# Mutating a nanobody against a Streptomyces colicin immunity domain

The target is a colicin immunity domain-containing protein from Streptomyces.

Target sequence: MEPVREHGAKATSALVPYVRLAEHFVAGQIDALQFDSRFWEEFHRSPQRISDADFAVLNELFYVVEDFVPDVDAREPGDVTEPELLAAAKTFLDHCRAG

Starting nanobody, numbered sequentially along the chain: EVQLVESGGGLVQPGGSLRLSCAASGFTFSRKFMSWVRQAPGKGLEWIGTIYFEGNTDYNPSLKSLVTISRDNSKNTLYLQMNSLRAEDTATYYCAAGGFIWMDGSRYIARYWGQGTTVTVSS

This is the structural model for those sequences.
């Protein structure tokens, strides 16, 4: 990623749809189940070419969402919970803004 | 503890078919992306395909006509069906779980790997 190119929520960044989704989740406008469902919808729609820097940032969030188990009764030790998912969304937004 | 154990490898003649299995434990199988990757002797890793927890599958375009990936969530098992095998398909075949592989095959991130099962295609 070039130094003068931002990784944040710019209109041309592959991260923009994920940034918008994370913002709604962090703001409480959607819940964890909606975030999970819409994350995977966006993942399957997304372009297949992404910069190395955007990949690194998205992949961190990807791992957390992949480990999220929506059904509390089905959770095993080590599965991601709603608070952990929320924390990951906040971290993702921080990384996008810092870029 | 996460375990991935491949089986079903062996000797097969050119033109033959083979089904590999990967028994998984130690994670919520139904929520994991699962992949098959192979490594021919003296070569690098080659992505075969990924099956997502929704059931859809992406394949390496060069292998798409020869392979089918499926999963059985009730048995925590991933499968690779291979048809019309050639000598070039001789490789160690690995089951991988978690992570993401770009559809153009340019990047591989998988958190868990099996030990592999060897397929030899020879007359």
């Amino acid at each position: 990623m070039e130094p003068v190119r931002e990784h944040g929520a710019k209109a041309t960044s592959a991260l923009v749809p994920y940034v918008r989704l994370a913002e709604h989740f962090v703001a409480g406008q959607i819940d964890a189940l909606q975030f999970d469902s819409r994350f995977w919808e966006e993942f399957h729609r997304s372009p297949q070419r992404i910069s190395d820097a955007d990949f690194a940032v998205l992949n961190e969030l990807f791992y957390v969402v992949e480990d999220f188990v929506p059904d509390v009764d089905a959770r095993e030790p080590g599965d991601v919970t709603e608070p952990e998912l929320l924390a990951a969304a906040k971290t993702f937004l921080d990384h996008c803004r810092a870029g | 503890e996460v375990q991935l154990v491949e089986s079903g490898g062996g000797l097969v003649q050119p033109g033959g078919s083979l089904r590999l299995s990967c028994a998984a434990s130690g994670f919520t199988f139904s929520r994991k992306f699962m992949s098959w990757v192979r490594q021919a002797p003296g070569k690098g890793l080659e992505w075969i395909g990924t099956i997502y927890f929704e059931g859809n599958t992406d394949y390496n375009p060069s292998l798409k006509s020869l392979v089918t990936i499926s999963r059985d969530n009730s048995k925590n098992t991933l499968y690779l069906q291979m048809n019309s095998l050639r000598a070039e398909d001789t490789a160690t075949y690995y089951c991988a779980a978690g992570g993401f592989i770009w559809m153009d095959g340019s990047r591989y991130i998988a958190r868990y790997w099996g030990q592999g099962t060897t397929v030899t295609v020879s007359s």

All structures and effects on binding here are computed predictions, and none has been measured.

## 1. K32W

The interface after K32W is predicted to be less stable than in the starting nanobody, our first reference. In CDR1, K32 lies against target E66 and forms a salt bridge with target D67. Tryptophan removes the charge and adds bulk, either of which may matter, but the mutant cannot be placed reliably on the target.

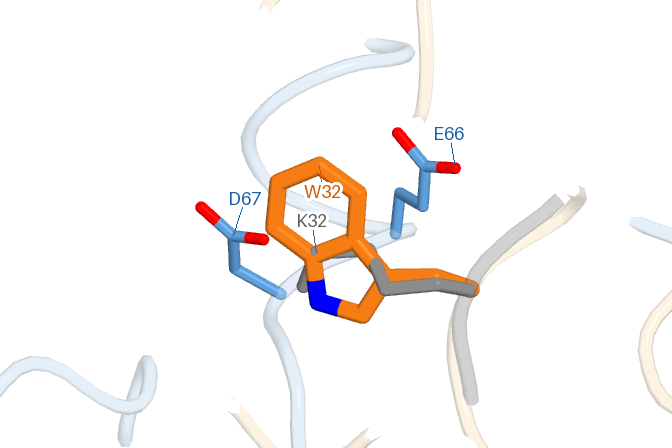
K32W overlaid on the reference pose near target E66 and D67, with the old side chain gray, the new one orange and target residues blue. Throughout, dashed lines are the polar contacts of just the one model drawn; the description keeps to bonds found in a majority of the models.

## 2. R107K

The model says R107K leaves the interface about as strong, so the reference stays. In CDR3, R107 pairs with target D52, hydrogen-bonds to the target's I50 backbone and rests on its F55. Lysine makes no lasting contact, which suggests that these interactions add little overall.

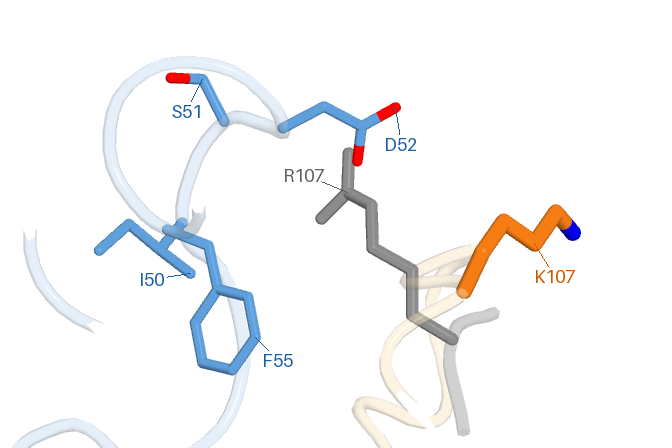
R107K beside target I50, S51, D52 and F55.

## 3. F27K

With F27K, predicted affinity holds, and the reference is unchanged. F27 in CDR1 has no consistent partner on the target, and lysine only grazes target D79. Nearby, binder R31 trades a hydrogen bond to the target's V65 backbone for contact with its P70. Position 27 seems peripheral.

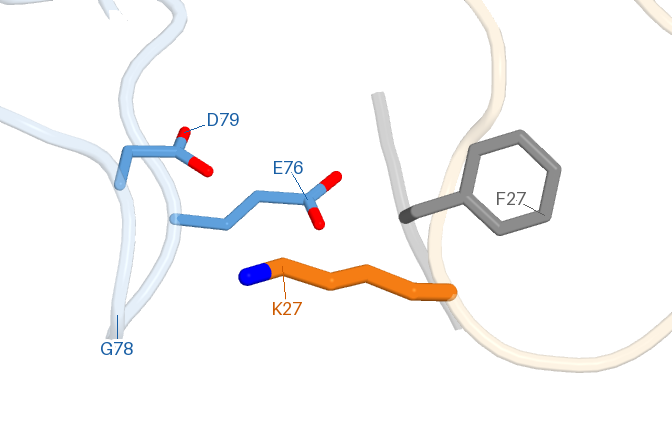
F27K near target E76, G78 and D79.

## 4. G99E and R111M

With G99E and R111M applied, binding is expected to be reduced. Both sit in CDR3: the G99 backbone hydrogen-bonds to target E66, while R111 lies against target Y63 and pairs with target D67. The mutant has no dependable pose. Adding an acid and removing a base probably suits this acidic patch poorly, though the two effects cannot be separated.

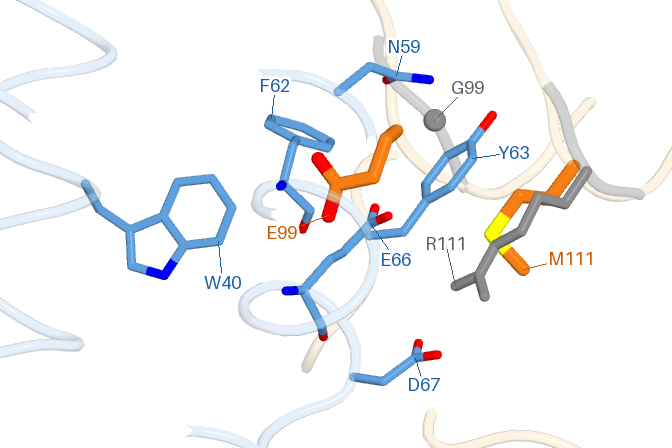
G99E and R111M overlaid on the reference pose, with target Y63, E66 and D67 among the residues shown.

## 5. R111T

Modeled on its own, R111T appears to impair binding. Threonine is short and neutral, so it cannot replace the salt bridge to target D67 and would likely cover less of target Y63. The mutant's placement is uncertain, but changing R111 alone is enough to hurt the prediction.

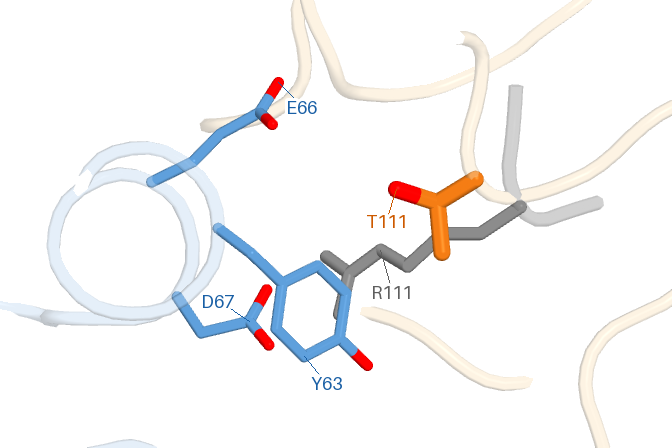
R111T beside target Y63, E66 and D67.

## 6. E54Q and F100W

After E54Q and F100W, the modeled interface is plausibly as stable as before, and neither is kept. In CDR2, glutamine gives up the E54 hydrogen bond to target H44 and only brushes target W40 and H44. In CDR3, tryptophan retains the F100 contacts with target F43 and F62, reaches target I50, F55 and L58, and hydrogen-bonds to target N59. A gain may offset a loss, or neither may matter much.

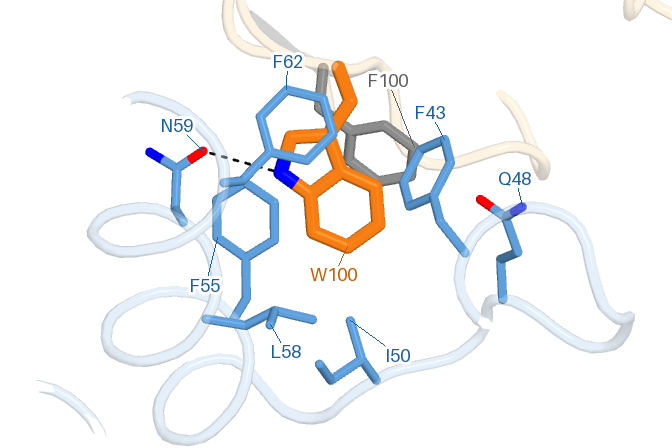
F100W among target F43, Q48, I50, F55, L58, N59 and F62.

## 7. G99V and R107Q

The model says G99V with R107Q strengthens the interface, and this mutant becomes the reference. V99 keeps the backbone hydrogen bond to target E66 and adds packing against target W40, F43 and E66. Q107 loses the arginine's contacts.

The pose shifts: binder I101 meets target I50 and F55, and binder R31 exchanges its bond to target V65 for contact with target P70. Binder F33 and Y52 leave target F62 and F43, respectively. Valine filling space beside aromatic rings is an appealing explanation, but neither mutation is tested alone.

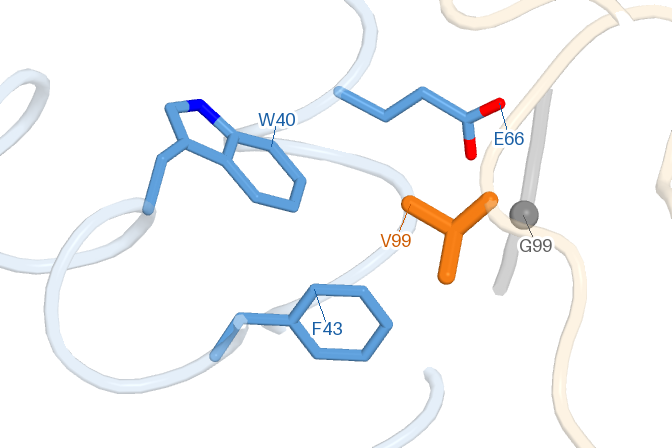
G99V near target W40, F43 and E66, with the previous binder overlaid on the new pose.

## 8. R31N

As a result of R31N, predicted affinity decreases. R31 in CDR1 forms a salt bridge with target D36, hydrogen-bonds to the target's F68 backbone and lies along its V69 and P70. Asparagine probably lacks the reach and charge to do this, although no reliable pose is available to check.

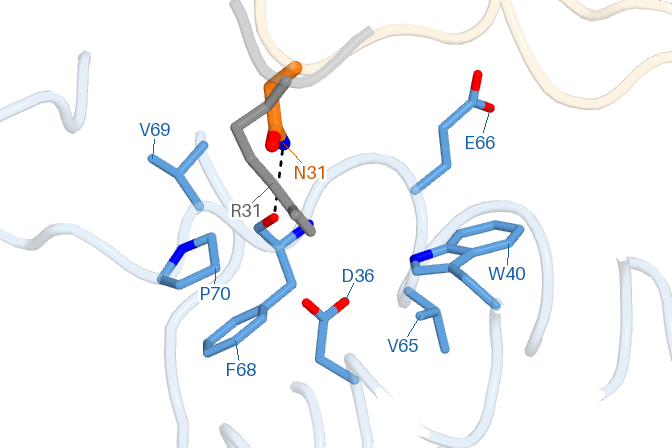
R31N with surrounding target residues, including D36, F68, V69 and P70.

## 9. R111I

With R111I applied, modeled binding is reduced. In the reference, R111 rests on target Y63, hydrogen-bonds to its backbone and pairs with target D67. An isoleucine side chain can supply neither polar interaction. The mutant's geometry is unresolved, but hydrophobic bulk alone seems insufficient here.

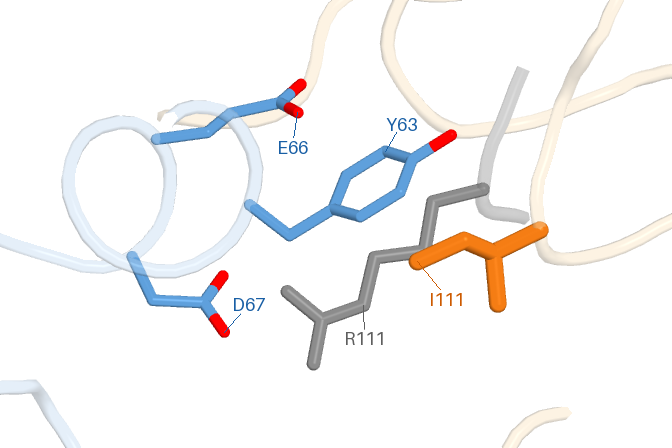
R111I beside target Y63, E66 and D67.

## 10. F100R and I101M

The next mutant modeled combines F100R and I101M, and it appears to impair binding. In CDR3, F100 only skims target F43, whereas I101 nestles against target I50, F55 and F62. Neither replacement holds a steady contact. As the pose moves, binder R31 loses its bond to target F68 and binder M103 leaves target F55. A charge near this hydrophobic patch, the loss of isoleucine's shape, or both could be responsible.

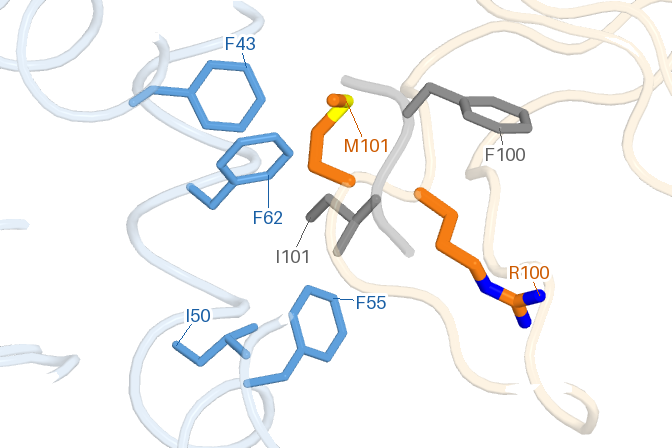
F100R and I101M near target F43, I50, F55 and F62.

## 11. K32D and F100S

The interface after K32D and F100S is predicted to be far less stable, and no trustworthy pose emerges. Binder K32 contacts target E66, hydrogen-bonds to its backbone and pairs with target D67, so aspartate would plausibly be repelled. Serine removes a ring that makes only slight contact with target F43, but its share of the loss is unknown.

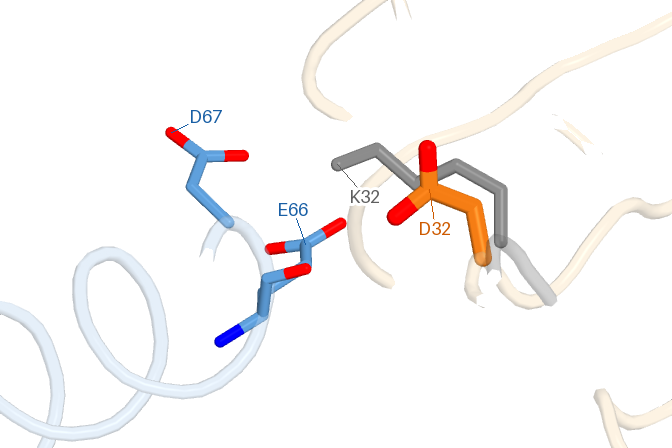
K32D overlaid on the reference pose beside target E66 and D67.

## 12. D104G

According to the model, D104G strengthens the interface, and it joins the reference. D104 in CDR3 makes a backbone-to-backbone hydrogen bond with target I50 and touches target S51, while glycine merely brushes target R49. Elsewhere, binder R111 gains a salt bridge to target E66. The local contacts do not explain the gain; glycine's flexibility may let the loop settle more comfortably.

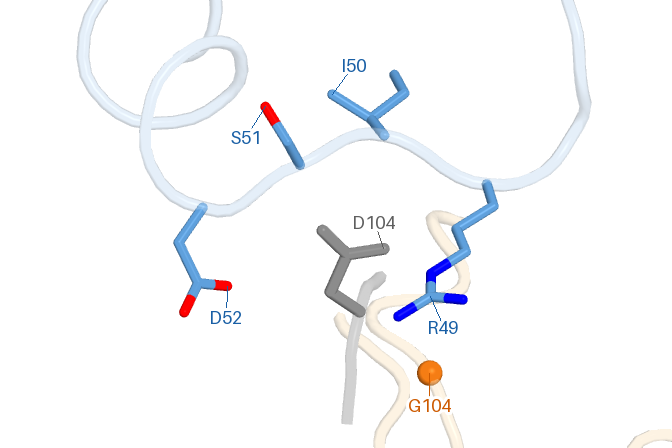
D104G beside target R49, I50, S51 and D52.

## 13. F33D

As a result of F33D, computed affinity increases, and the mutation is carried forward. F33 in CDR1 lies against target W40 and F43, whereas aspartate touches and hydrogen-bonds to target H44. Binder F53 also gains contact with that histidine, and binder V99 with target E66, while binder R31 loses its bond to the target's F68 backbone. A polar partner for the histidine seems more useful here than another aromatic ring.

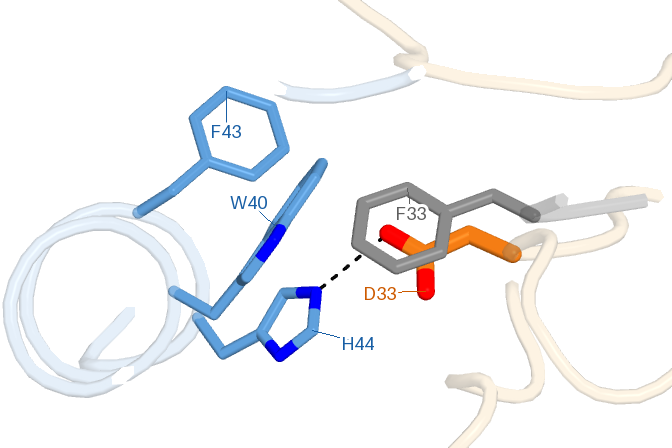
F33D beside target W40, F43 and H44.

## 14. R111K

With R111K applied, binding is expected to weaken. Lysine preserves the contact with target Y63 and the salt bridge to target D67, but loses the one to target E66. Arginine's broad guanidinium group can engage both acids, which may be why positive charge alone falls short.

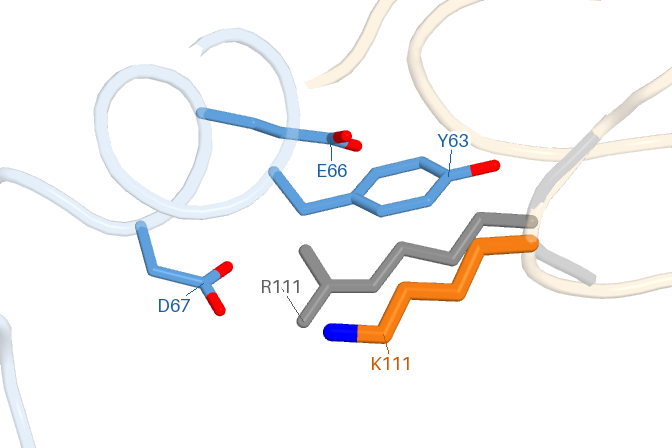
R111K beside target Y63, E66 and D67.

## 15. K32R

When K32R is modeled, it appears to impair binding. In the current reference, K32 simply rests against target E66, and arginine adds salt bridges to target E66 and D67. The pose shifts, bringing binder E54 against target H44 and binder I109 to target F62 and Y63. However, binder V99 loses target W40 and F62, along with its backbone bond to target E66. Those losses may outweigh the new charge pairs.

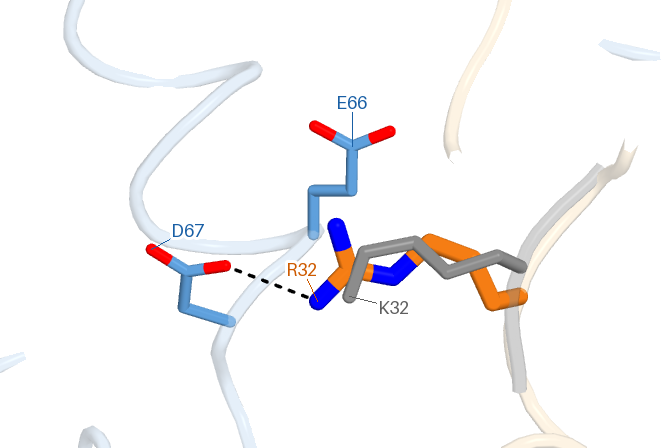
K32R beside target E66 and D67.

## 16. F100W

The interface after F100W alone is predicted to be far less stable. Where phenylalanine just grazes target F43, tryptophan presses against target F43, F55 and F62, and binder K32 gains a bond to the target's E66 backbone. Yet binder I101 leaves target I50, and binder W102 loses both target R49 and its backbone bond with target I50. The larger ring, tolerated earlier alongside E54Q, may now displace its CDR3 neighbors.

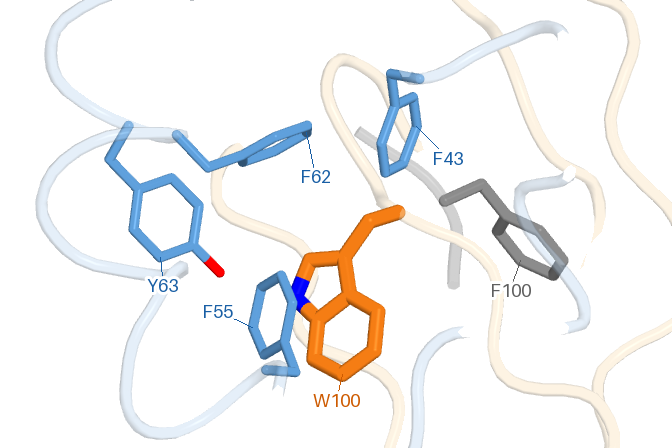
F100W among target F43, F55, F62 and Y63.

## 17. G98R

The model says G98R greatly weakens the interface. G98 in CDR3 hardly reaches target E66, while arginine pairs with target E66 and D67 and hydrogen-bonds to the target's Y63 backbone. In the shifted pose, binder K32 bonds to the target's E66 backbone and binder F100 meets target F43 and F55, but binder V99 loses target W40, F43 and F62. As with K32R, extra salt bridges seem a poor exchange for the valine's packing.

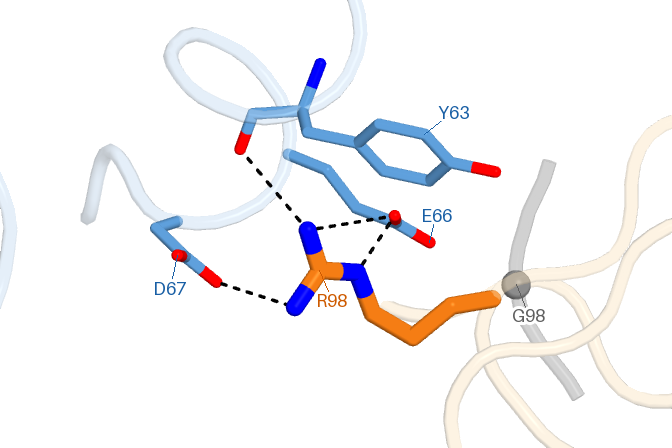
G98R beside target Y63, E66 and D67.

## What the target wants from a binder

The best design is mutant 13, which carries F33D, G99V, D104G and R107Q. It is predicted to bind far better than the starting nanobody, with moderate confidence in its modeled interface.

Final sequence: EVQLVESGGGLVQPGGSLRLSCAASGFTFSRKDMSWVRQAPGKGLEWIGTIYFEGNTDYNPSLKSLVTISRDNSKNTLYLQMNSLRAEDTATYYCAAGVFIWMGGSQYIARYWGQGTTVTVSS

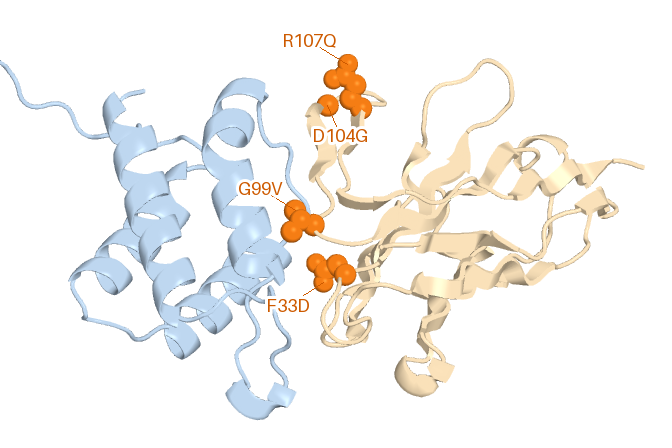
The final complex, with the target pale blue, the binder pale orange and the side chains that differ from the start as orange spheres.

The predictions favor compact hydrophobic side chains at the center of CDR3: V99 against target W40, F43 and F62, and I101 against target F43, I50, F55 and F62. The backbones of binder W102 and M103 hold the target loop at R49 and I50, while binder M103 and I109 help cover target F55. Glycine is preferred to aspartate at binder position 104, and position 107 does not need arginine.

Around this center, the predictions favor specific polar partners. Binder R31 pairs with target D36, and binder R111 spans target E66 and D67. Binder D33 and E54 hydrogen-bond to target H44, flanked by the binder's aromatic Y52 and F53. Lysine fares best of the residues tried at binder position 32.

They disfavor replacing either of those arginines, enlarging binder F100 in the final loop, and possibly placing acids near target E66 and D67. They also argue against adding salt bridges at the expense of binder V99's fit against the target's aromatic rings.